Side-chain changes in a minibinder against an endolysin

An arginine on a loop marked one end of the site, offering both a positive charge to pair with and a long side chain to lie against. It belonged to our target, an endolysin, one of the enzymes that phages use to break down bacterial cell walls.

The target sequence: MHTVSPRTFSPACIGLVKLFEGFRANVYECPAGIPTIGYGSTRGSDGQPLTLAAPSVTEDEAVALLARDLGGAARSVLRLISVPLTDGQFDALADFVYNLGGGALQRSTLRAKVNRGEHDGIPAEFMKWVRGGGRVLPGLVKRRAAEVRMYCALQPSSRYSVGLQSPFH

The starting minibinder, 84 residues long: MTEEERLDKLRDKLVLLIAKKMAKAFKESNGDDEEEFLKEFLEVFKENKPGYTMLEVMALFMNGSTDYEKYKKLLKEFEEVEDE

Predicted starting complex, target first:
């Protein structure tokens, strides 16, 4: 009998996160005052919270940190979603959790509708999650739209070639 | 009128349709003041103008709206002006 590795995100999810997190080689404080590095990681390779004295990272090191952290988001998706998902659906939900936390998915109508197979209403449920600090944030609207595109398996706009291009051209 | 001015007018119409749909959804979901949400949304996108690709994805929000066909028509017009 063979054990099966738990499902996780695909490489496309790395690309989605990198698009919205941006790369920073040096530690900085996020708006909440938390030391952050790379593509939004708050813990070093040793798993400990970063300090402002943390050494810089290469992009490859930052991707390794991102992959670890996104693995945590993927485990939350596996815990919270009880129906089969396509790779795009899984990745969109993993980015949602990476950005907003597992608690947001857990309490959302998005989760409830996904678990009921109610696919037609899913774009609207993603787009309900556009506020930070009580205000609509344009970066969140853009990120939710990119998640919707991935969830629904939409092609890049015909105006722009396919591949690694930004979904916001 | 310049190309940029024409695009801005089309963008404003598209953003307004989205904003109305979202305001209604938020009121129905959590009781938000529809007019206050509409103002807030429009203000944010005055400063952060969406391009064609984002407006195209946001058409998914318009599905089921009485304004869906209007949105698609304006989106096509936006694309045609941008291609000039």
């Amino acid at each position: 009998m063979h054990t099966v590795s738990p499902r996780t995100f695909s490489p496309a999810c790395i690309g989605l996160v990198k698009l919205f997190e941006g790369f920073r080689a040096n530690v900085y404080e996020c708006p909440a005052g938390i030391p952050t590095i790379g593509y939004g990681s708050t813990r070093g390779s040793d798993g400990q919270p970063l300090t402002l004295a943390a050494p810089s990272v290469t992009e490859d090191e930052a991707v390794a940190l991102l992959a670890r952290d996104l693995g945590g988001a993927a485990r939350s998706v596996l815990r919270l979603i009880s129906v089969p998902l396509t790779d795009g659906q899984f990745d969109a939900l993993a980015d949602f959790v990476y950005n907003l936390g597992g608690g947001a998915l857990q309490r959302s109508t998005l989760r409830a509708k996904v678990n009921r197979g109610e696919h037609d209403g899913i774009p609207a449920e993603f787009m309900k999650w556009v506020r930070g600090g009580g205000r609509v944030l344009p970066g969140l609207v853009k990120r939710r739209a990119a998640e919707v595109r991935m969830y629904c398996a939409l092609q890049p706009s015909s105006r722009y070639s396919v591949g690694l291009q930004s979904p916001f051209h | 009128m310049t190309e940029e001015e024409r695009l801005d007018k089309l963008r404003d119409k598209l953003v307004l349709l989205i904003a109305k749909k979202m305001a209604k959804a938020f009121k129905e979901s959590n009781g938000d003041d529809e007019e206050e949400f509409l103002k807030e949304f429009l203000e944010v996108f005055k400063e952060n103008k969406p391009g064609y690709t984002m407006l195209e994805v946001m058409a998914l929000f318009m599905n089921g709206s009485t304004d869906y066909e209007k949105y698609k028509k304006l989106l096509k017009e936006f694309e045609e002006v941008e291609d000039e």

All structures and binding effects were computed with a model, and none was measured.

That arginine was Arg131; every residue numbered above 100 here is the target's, and the rest are the binder's. At the start, Asp32 and Glu40 formed salt bridges with it. The binder's second helix lay along Val136, Pro138 and Val141, while its third reached Pro123, Met127 and Arg149. Each candidate was made from the current lead, initially this design, and compared with it.

Candidate 1. N48I/T53E ranked far better. In helix 2, Asn48 had touched only Pro138, whereas isoleucine also reached Val141 and Lys142, plausibly suiting that largely nonpolar patch. In helix 3, Thr53 had grazed Arg149; glutamate formed a salt bridge and a backbone hydrogen bond with it and leaned on Tyr160. The pose shifted, and neither mutation could be credited alone. Both were carried forward.

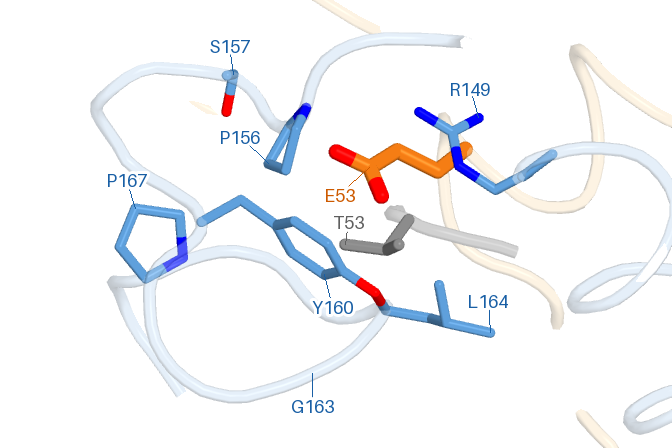
T53E, with the old side chain gray, the new one orange, and target residues including Arg149 and Tyr160 blue. These views use one predicted model apiece and draw its polar contacts as dashes; only those that persist from model to model count as bonds in the text.

Candidate 2. With D32Y/E47F, predicted affinity was far lower. Tyrosine gave up the salt bridge from the loop residue Asp32 to Arg131, while phenylalanine in helix 2 simply kept Glu47's contact with Pro138. The binder also shifted. The lost charge pair seemed the likelier cost, and the lead stood.

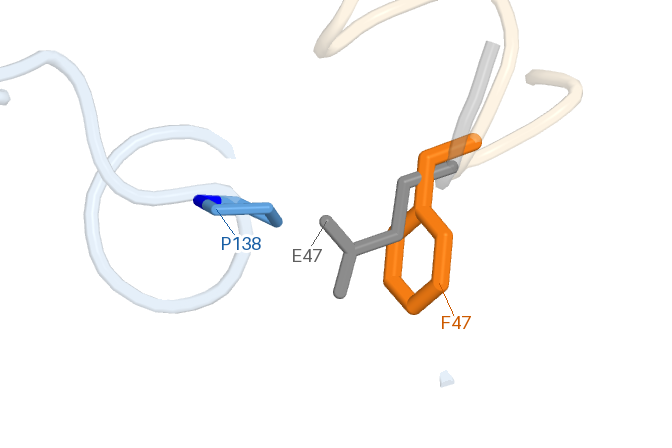
E47F beside the target's Pro138.

Candidate 3. F26M/D32N was predicted to be severely damaging. In the lead, Phe26 of helix 1 rested against Lys128, and Asp32 paired with Arg131. The variant could not be placed reliably, so blaming the missing ring or the missing charge remained conjecture.

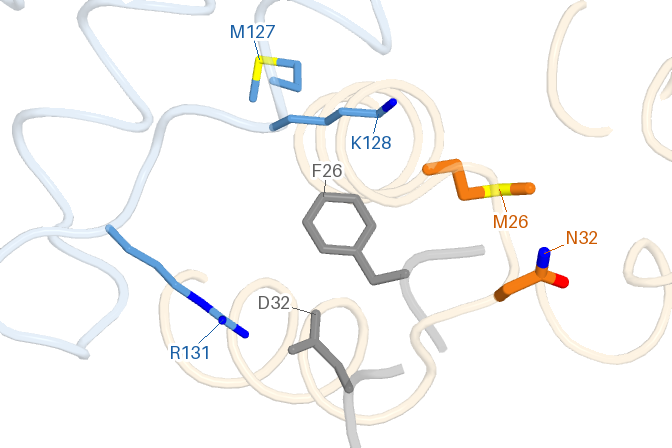
F26M/D32N laid onto the earlier pose, near the target's Met127, Lys128 and Arg131.

Candidate 4. With F37S/E79Q, predicted affinity was far higher. Serine in helix 2 surrendered most of Phe37's contact with Arg131, but Phe26 now lay against that arginine and Glu40 regained its salt bridge to it, perhaps because a bulky ring had left. In helix 4, Gln79 hydrogen-bonded to Ser158, where glutamate had made no lasting contact. Either mutation might have contributed, and both joined the current lead.

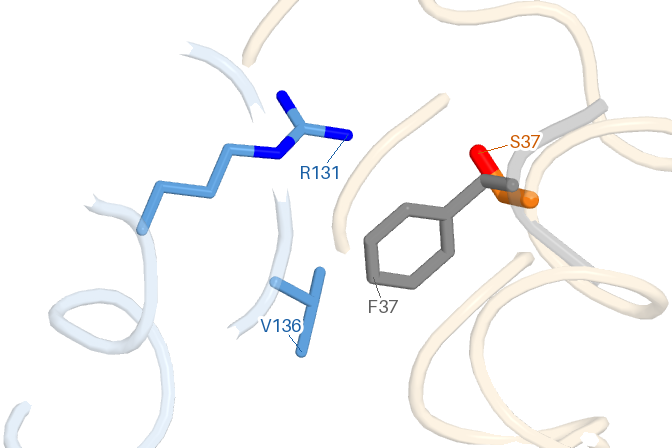
F37S beside the target's Arg131 and Val136.

Candidate 5. L16P/V44A ranked worse. Val44 in helix 2 had nestled against Val136 and Pro138, which the shorter alanine hardly reached. Position 16 had no stable target contact either way, although proline could have disturbed helix 1. Neither mutation was kept.

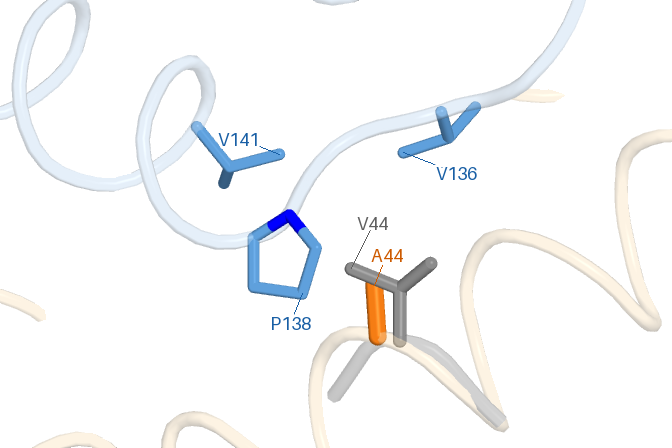
V44A facing the target's Val136, Pro138 and Val141.

Candidate 6. E40R/L60A was expected to hurt badly. Arginine in helix 2 preserved Glu40's hydrogen bond to the Val136 backbone, but lost the Arg131 salt bridge and brought a positive charge near Arg135. In helix 3, Leu60 had covered Pro123, Val148 and Cys152; alanine reached only Pro123. The pose moved, and repulsion and thinner packing were both plausible costs.

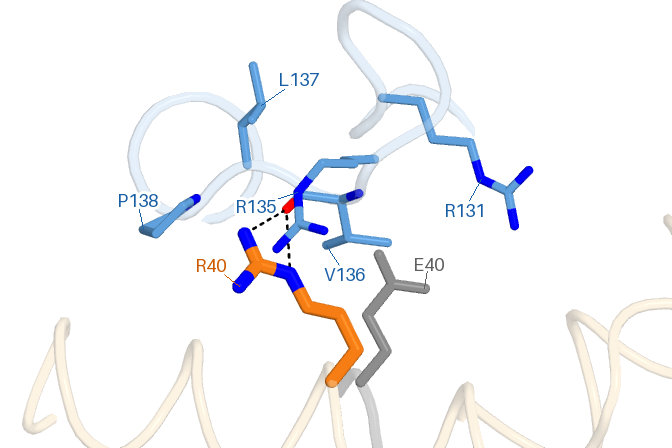
E40R among the target's Arg131, Arg135 and Val136.

Candidate 7. F41K/M54V ranked far below the current lead. Phe41 in helix 2 had contacted Val136, and Met54 in helix 3 had spanned Val141 and Ala145. No trustworthy pose emerged, but a charged lysine and a short, branched valine may have fitted these nonpolar surfaces poorly.

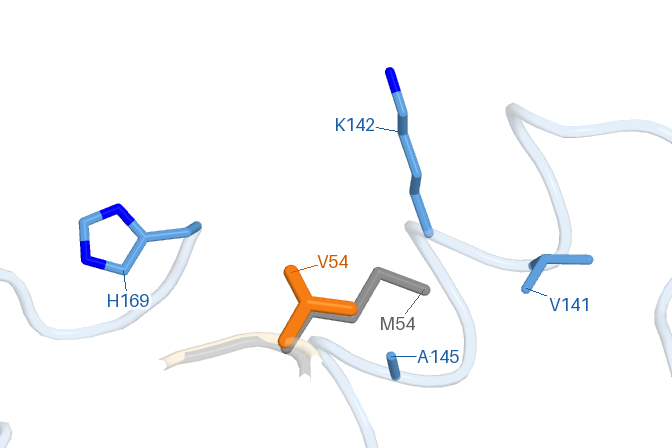
M54V laid onto the earlier pose, near the target's Val141, Lys142 and Ala145.

Candidate 8. For F26D/E53D, predicted affinity fell steeply. The lead's Phe26 lay against Lys128 and Arg131, and Glu53 held a backbone hydrogen bond to Arg149. The mutations removed an aromatic surface and shortened an acid, but the variant's placement was too uncertain to show the consequences.

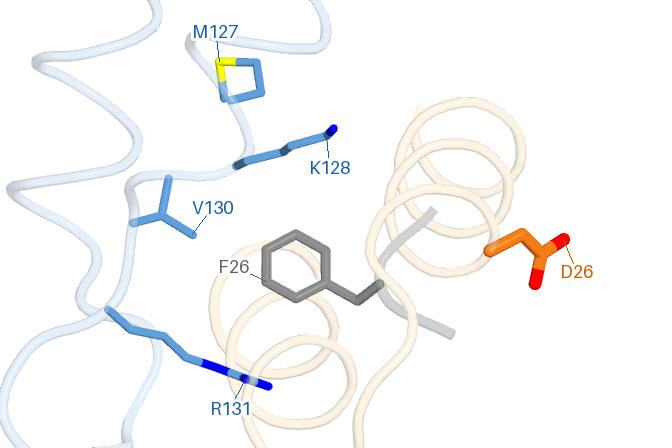
F26D laid onto the earlier pose, near the target's Lys128, Val130 and Arg131.

Candidate 9. D32E/S37T ranked far worse. Glutamate still formed the salt bridge with Arg131, and threonine, like serine, only brushed that arginine. The pose shifted, but the contacts did not explain so large a drop from such conservative mutations.

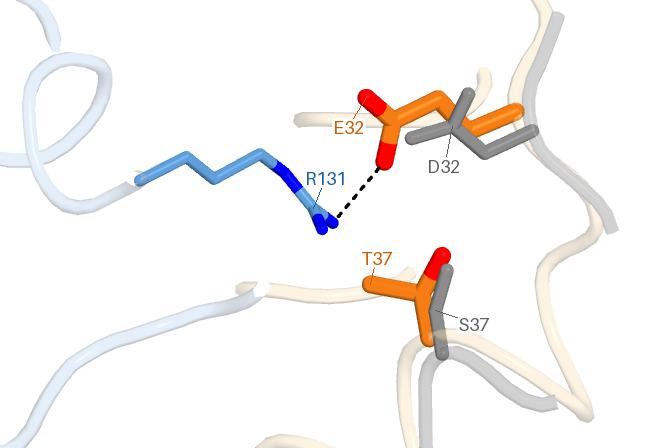
D32E/S37T around the target's Arg131.

Candidate 10. E40N/I48L was predicted to be very damaging. Asparagine lost Glu40's hold on Arg131 and Val136. Leucine kept isoleucine's partners, Pro138, Val141 and Lys142, yet elsewhere Phe45 parted from Val141, Met54 from Ala145, and Met58 from Met127. That wider loosening may have mattered, whichever mutation caused it.

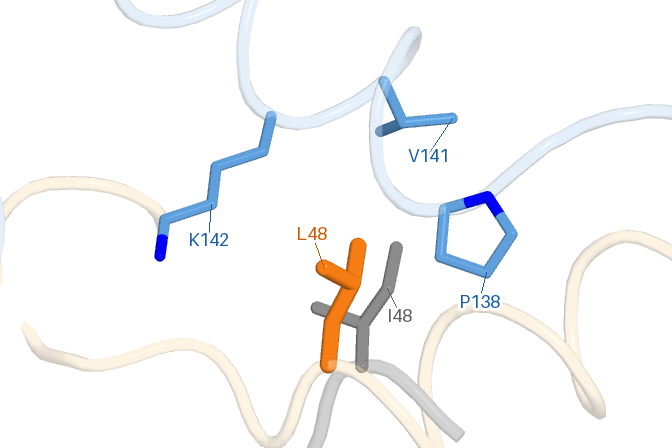
I48L against the target's Pro138, Val141 and Lys142.

Candidate 11. E40F/Q79Y gave much lower predicted affinity. Aromatic rings replaced the glutamate that had engaged Arg131 and Val136 and the glutamine that had bonded to Ser158. Without a dependable model of the complex, lost polar contacts could not be distinguished from added bulk.

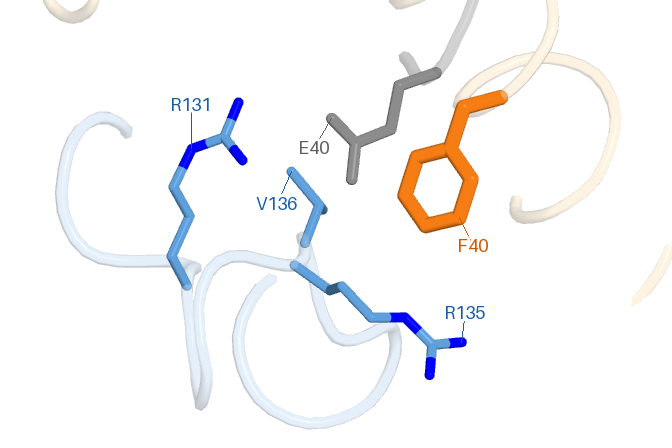
E40F near the target's Arg131, Arg135 and Val136.

Candidate 12. D32H/V57E was expected to hurt. Histidine scarcely reached Arg131, giving up Asp32's salt bridge. In helix 3, Val57 had sat among Ala145, Val148, Arg149 and Leu154; glutamate retained only Arg149 of these, forming salt bridges with it and Arg159. The new charge pairs apparently failed to repay the combined losses.

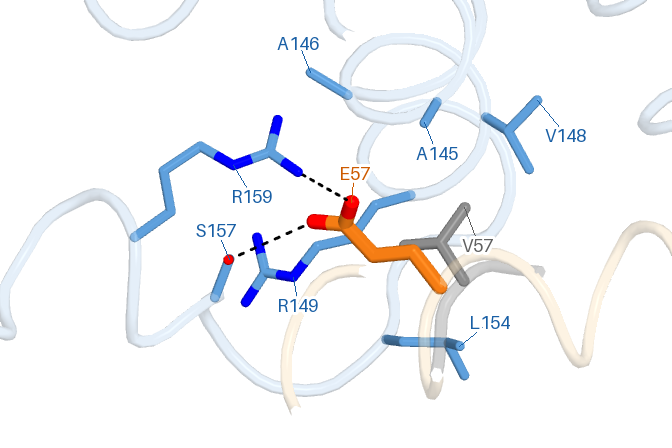
V57E among the target's Ala145, Val148, Arg149, Leu154 and Arg159.

Candidate 13. E40W/E53H was predicted to be tolerated, ranking about level with the current lead, which stayed in place. Histidine kept the backbone hydrogen bond to Arg149, a contact that need not depend on the side chain. Tryptophan lost Glu40's contacts with Arg131 and Val136, while Phe26 gained one with Val130. Glu40's salt bridge thus looked dispensable here, so its loss alone was an unlikely explanation for candidates 6, 10 and 11.

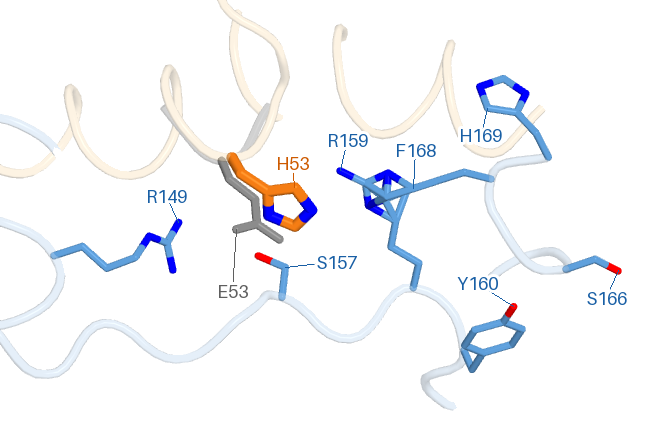
E53H near the target's Arg149, Ser157 and Tyr160.

Candidate 14. L60F/E82D ranked worse. Phenylalanine kept Leu60's contacts with Pro123 and Cys152 but exchanged Val148 for Leu154, possibly a poorer fit. In helix 4, the shorter aspartate lost Glu82's already faint touch on Arg159. A new hydrogen bond from Ser29 to Lys128 evidently did not compensate.

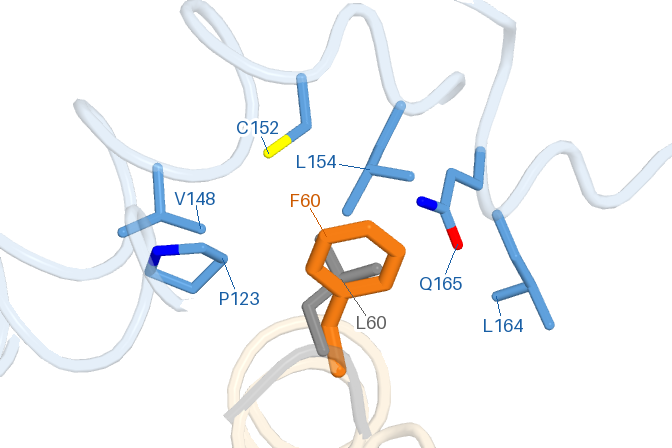
L60F among the target's Pro123, Val148, Cys152 and Leu154.

Candidate 15. With F26D/D83E, predicted affinity dropped sharply. Asp26 formed a salt bridge with Arg131 in place of the ring's packing against Lys128 and Arg131. In helix 4, glutamate lost Asp83's salt bridge to Arg159. The binder shifted, and Glu56 separated from Arg149, so the cost may have been spread across the site.

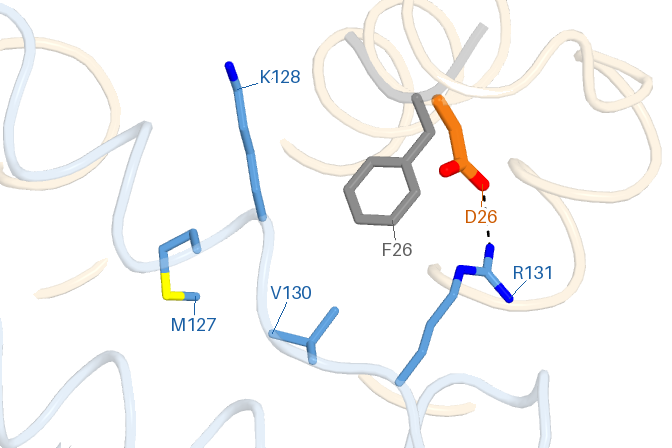
F26D beside the target's Met127, Lys128, Val130 and Arg131.

Candidate 16. F41L/V44F ranked far worse. Leucine nearly lost Phe41's contact with Val136, while Phe44 kept valine's partners and added Val141. However, Phe45 came away from Val141, Glu47 from Pro138, and Phe26 from Lys128, suggesting that the larger ring displaced other contacts.

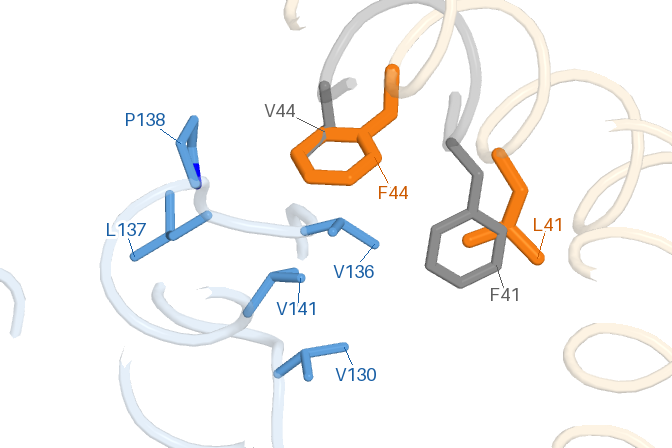
F41L/V44F facing the target's Val136, Pro138 and Val141.

The best design overall was candidate 4, which carried F37S/N48I/T53E/E79Q. It ranked far better than the start, and its interface was predicted with confidence.

The final sequence: MTEEERLDKLRDKLVLLIAKKMAKAFKESNGDDEEESLKEFLEVFKEIKPGYEMLEVMALFMNGSTDYEKYKKLLKEFQEVEDE

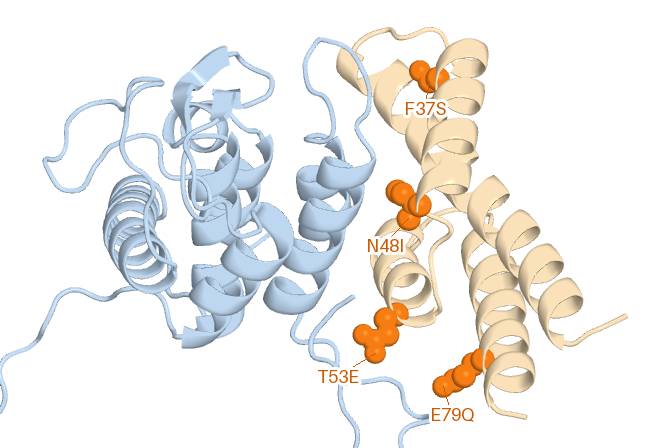
The final complex, with the target pale blue, the binder pale orange, and side chains that differ from the start as orange spheres.

So what did this target want? Because mutations came in pairs, each positional preference remained an inference. The predictions favored a closely fitted nonpolar center: Phe41, Val44, Phe45 and Ile48 along the target's Val136, Pro138 and Val141, with Met54, Val57 and Leu60 across Ala145, Val148 and Cys152. Met22, Met58 and Phe61 covered Met127, though they were never varied.

Around that center, the predictions favored acidic and polar partners for a basic rim. Arg131 was best served by aspartate at 32, an aromatic ring at 26 and a small serine at 37. At the other end, Glu56 and the backbone bond from position 53 engaged Arg149, Gln79 met Ser158, and Asp83 paired with Arg159. Positions 40 and 53 accepted tryptophan and histidine together, though other replacements of their glutamates fared poorly. The changes to avoid were shrinking, enlarging or charging the nonpolar residues, placing a positive charge beside Arg135, putting proline within a helix, and replacing Phe26 or Asp32, even when the substitute offered a salt bridge.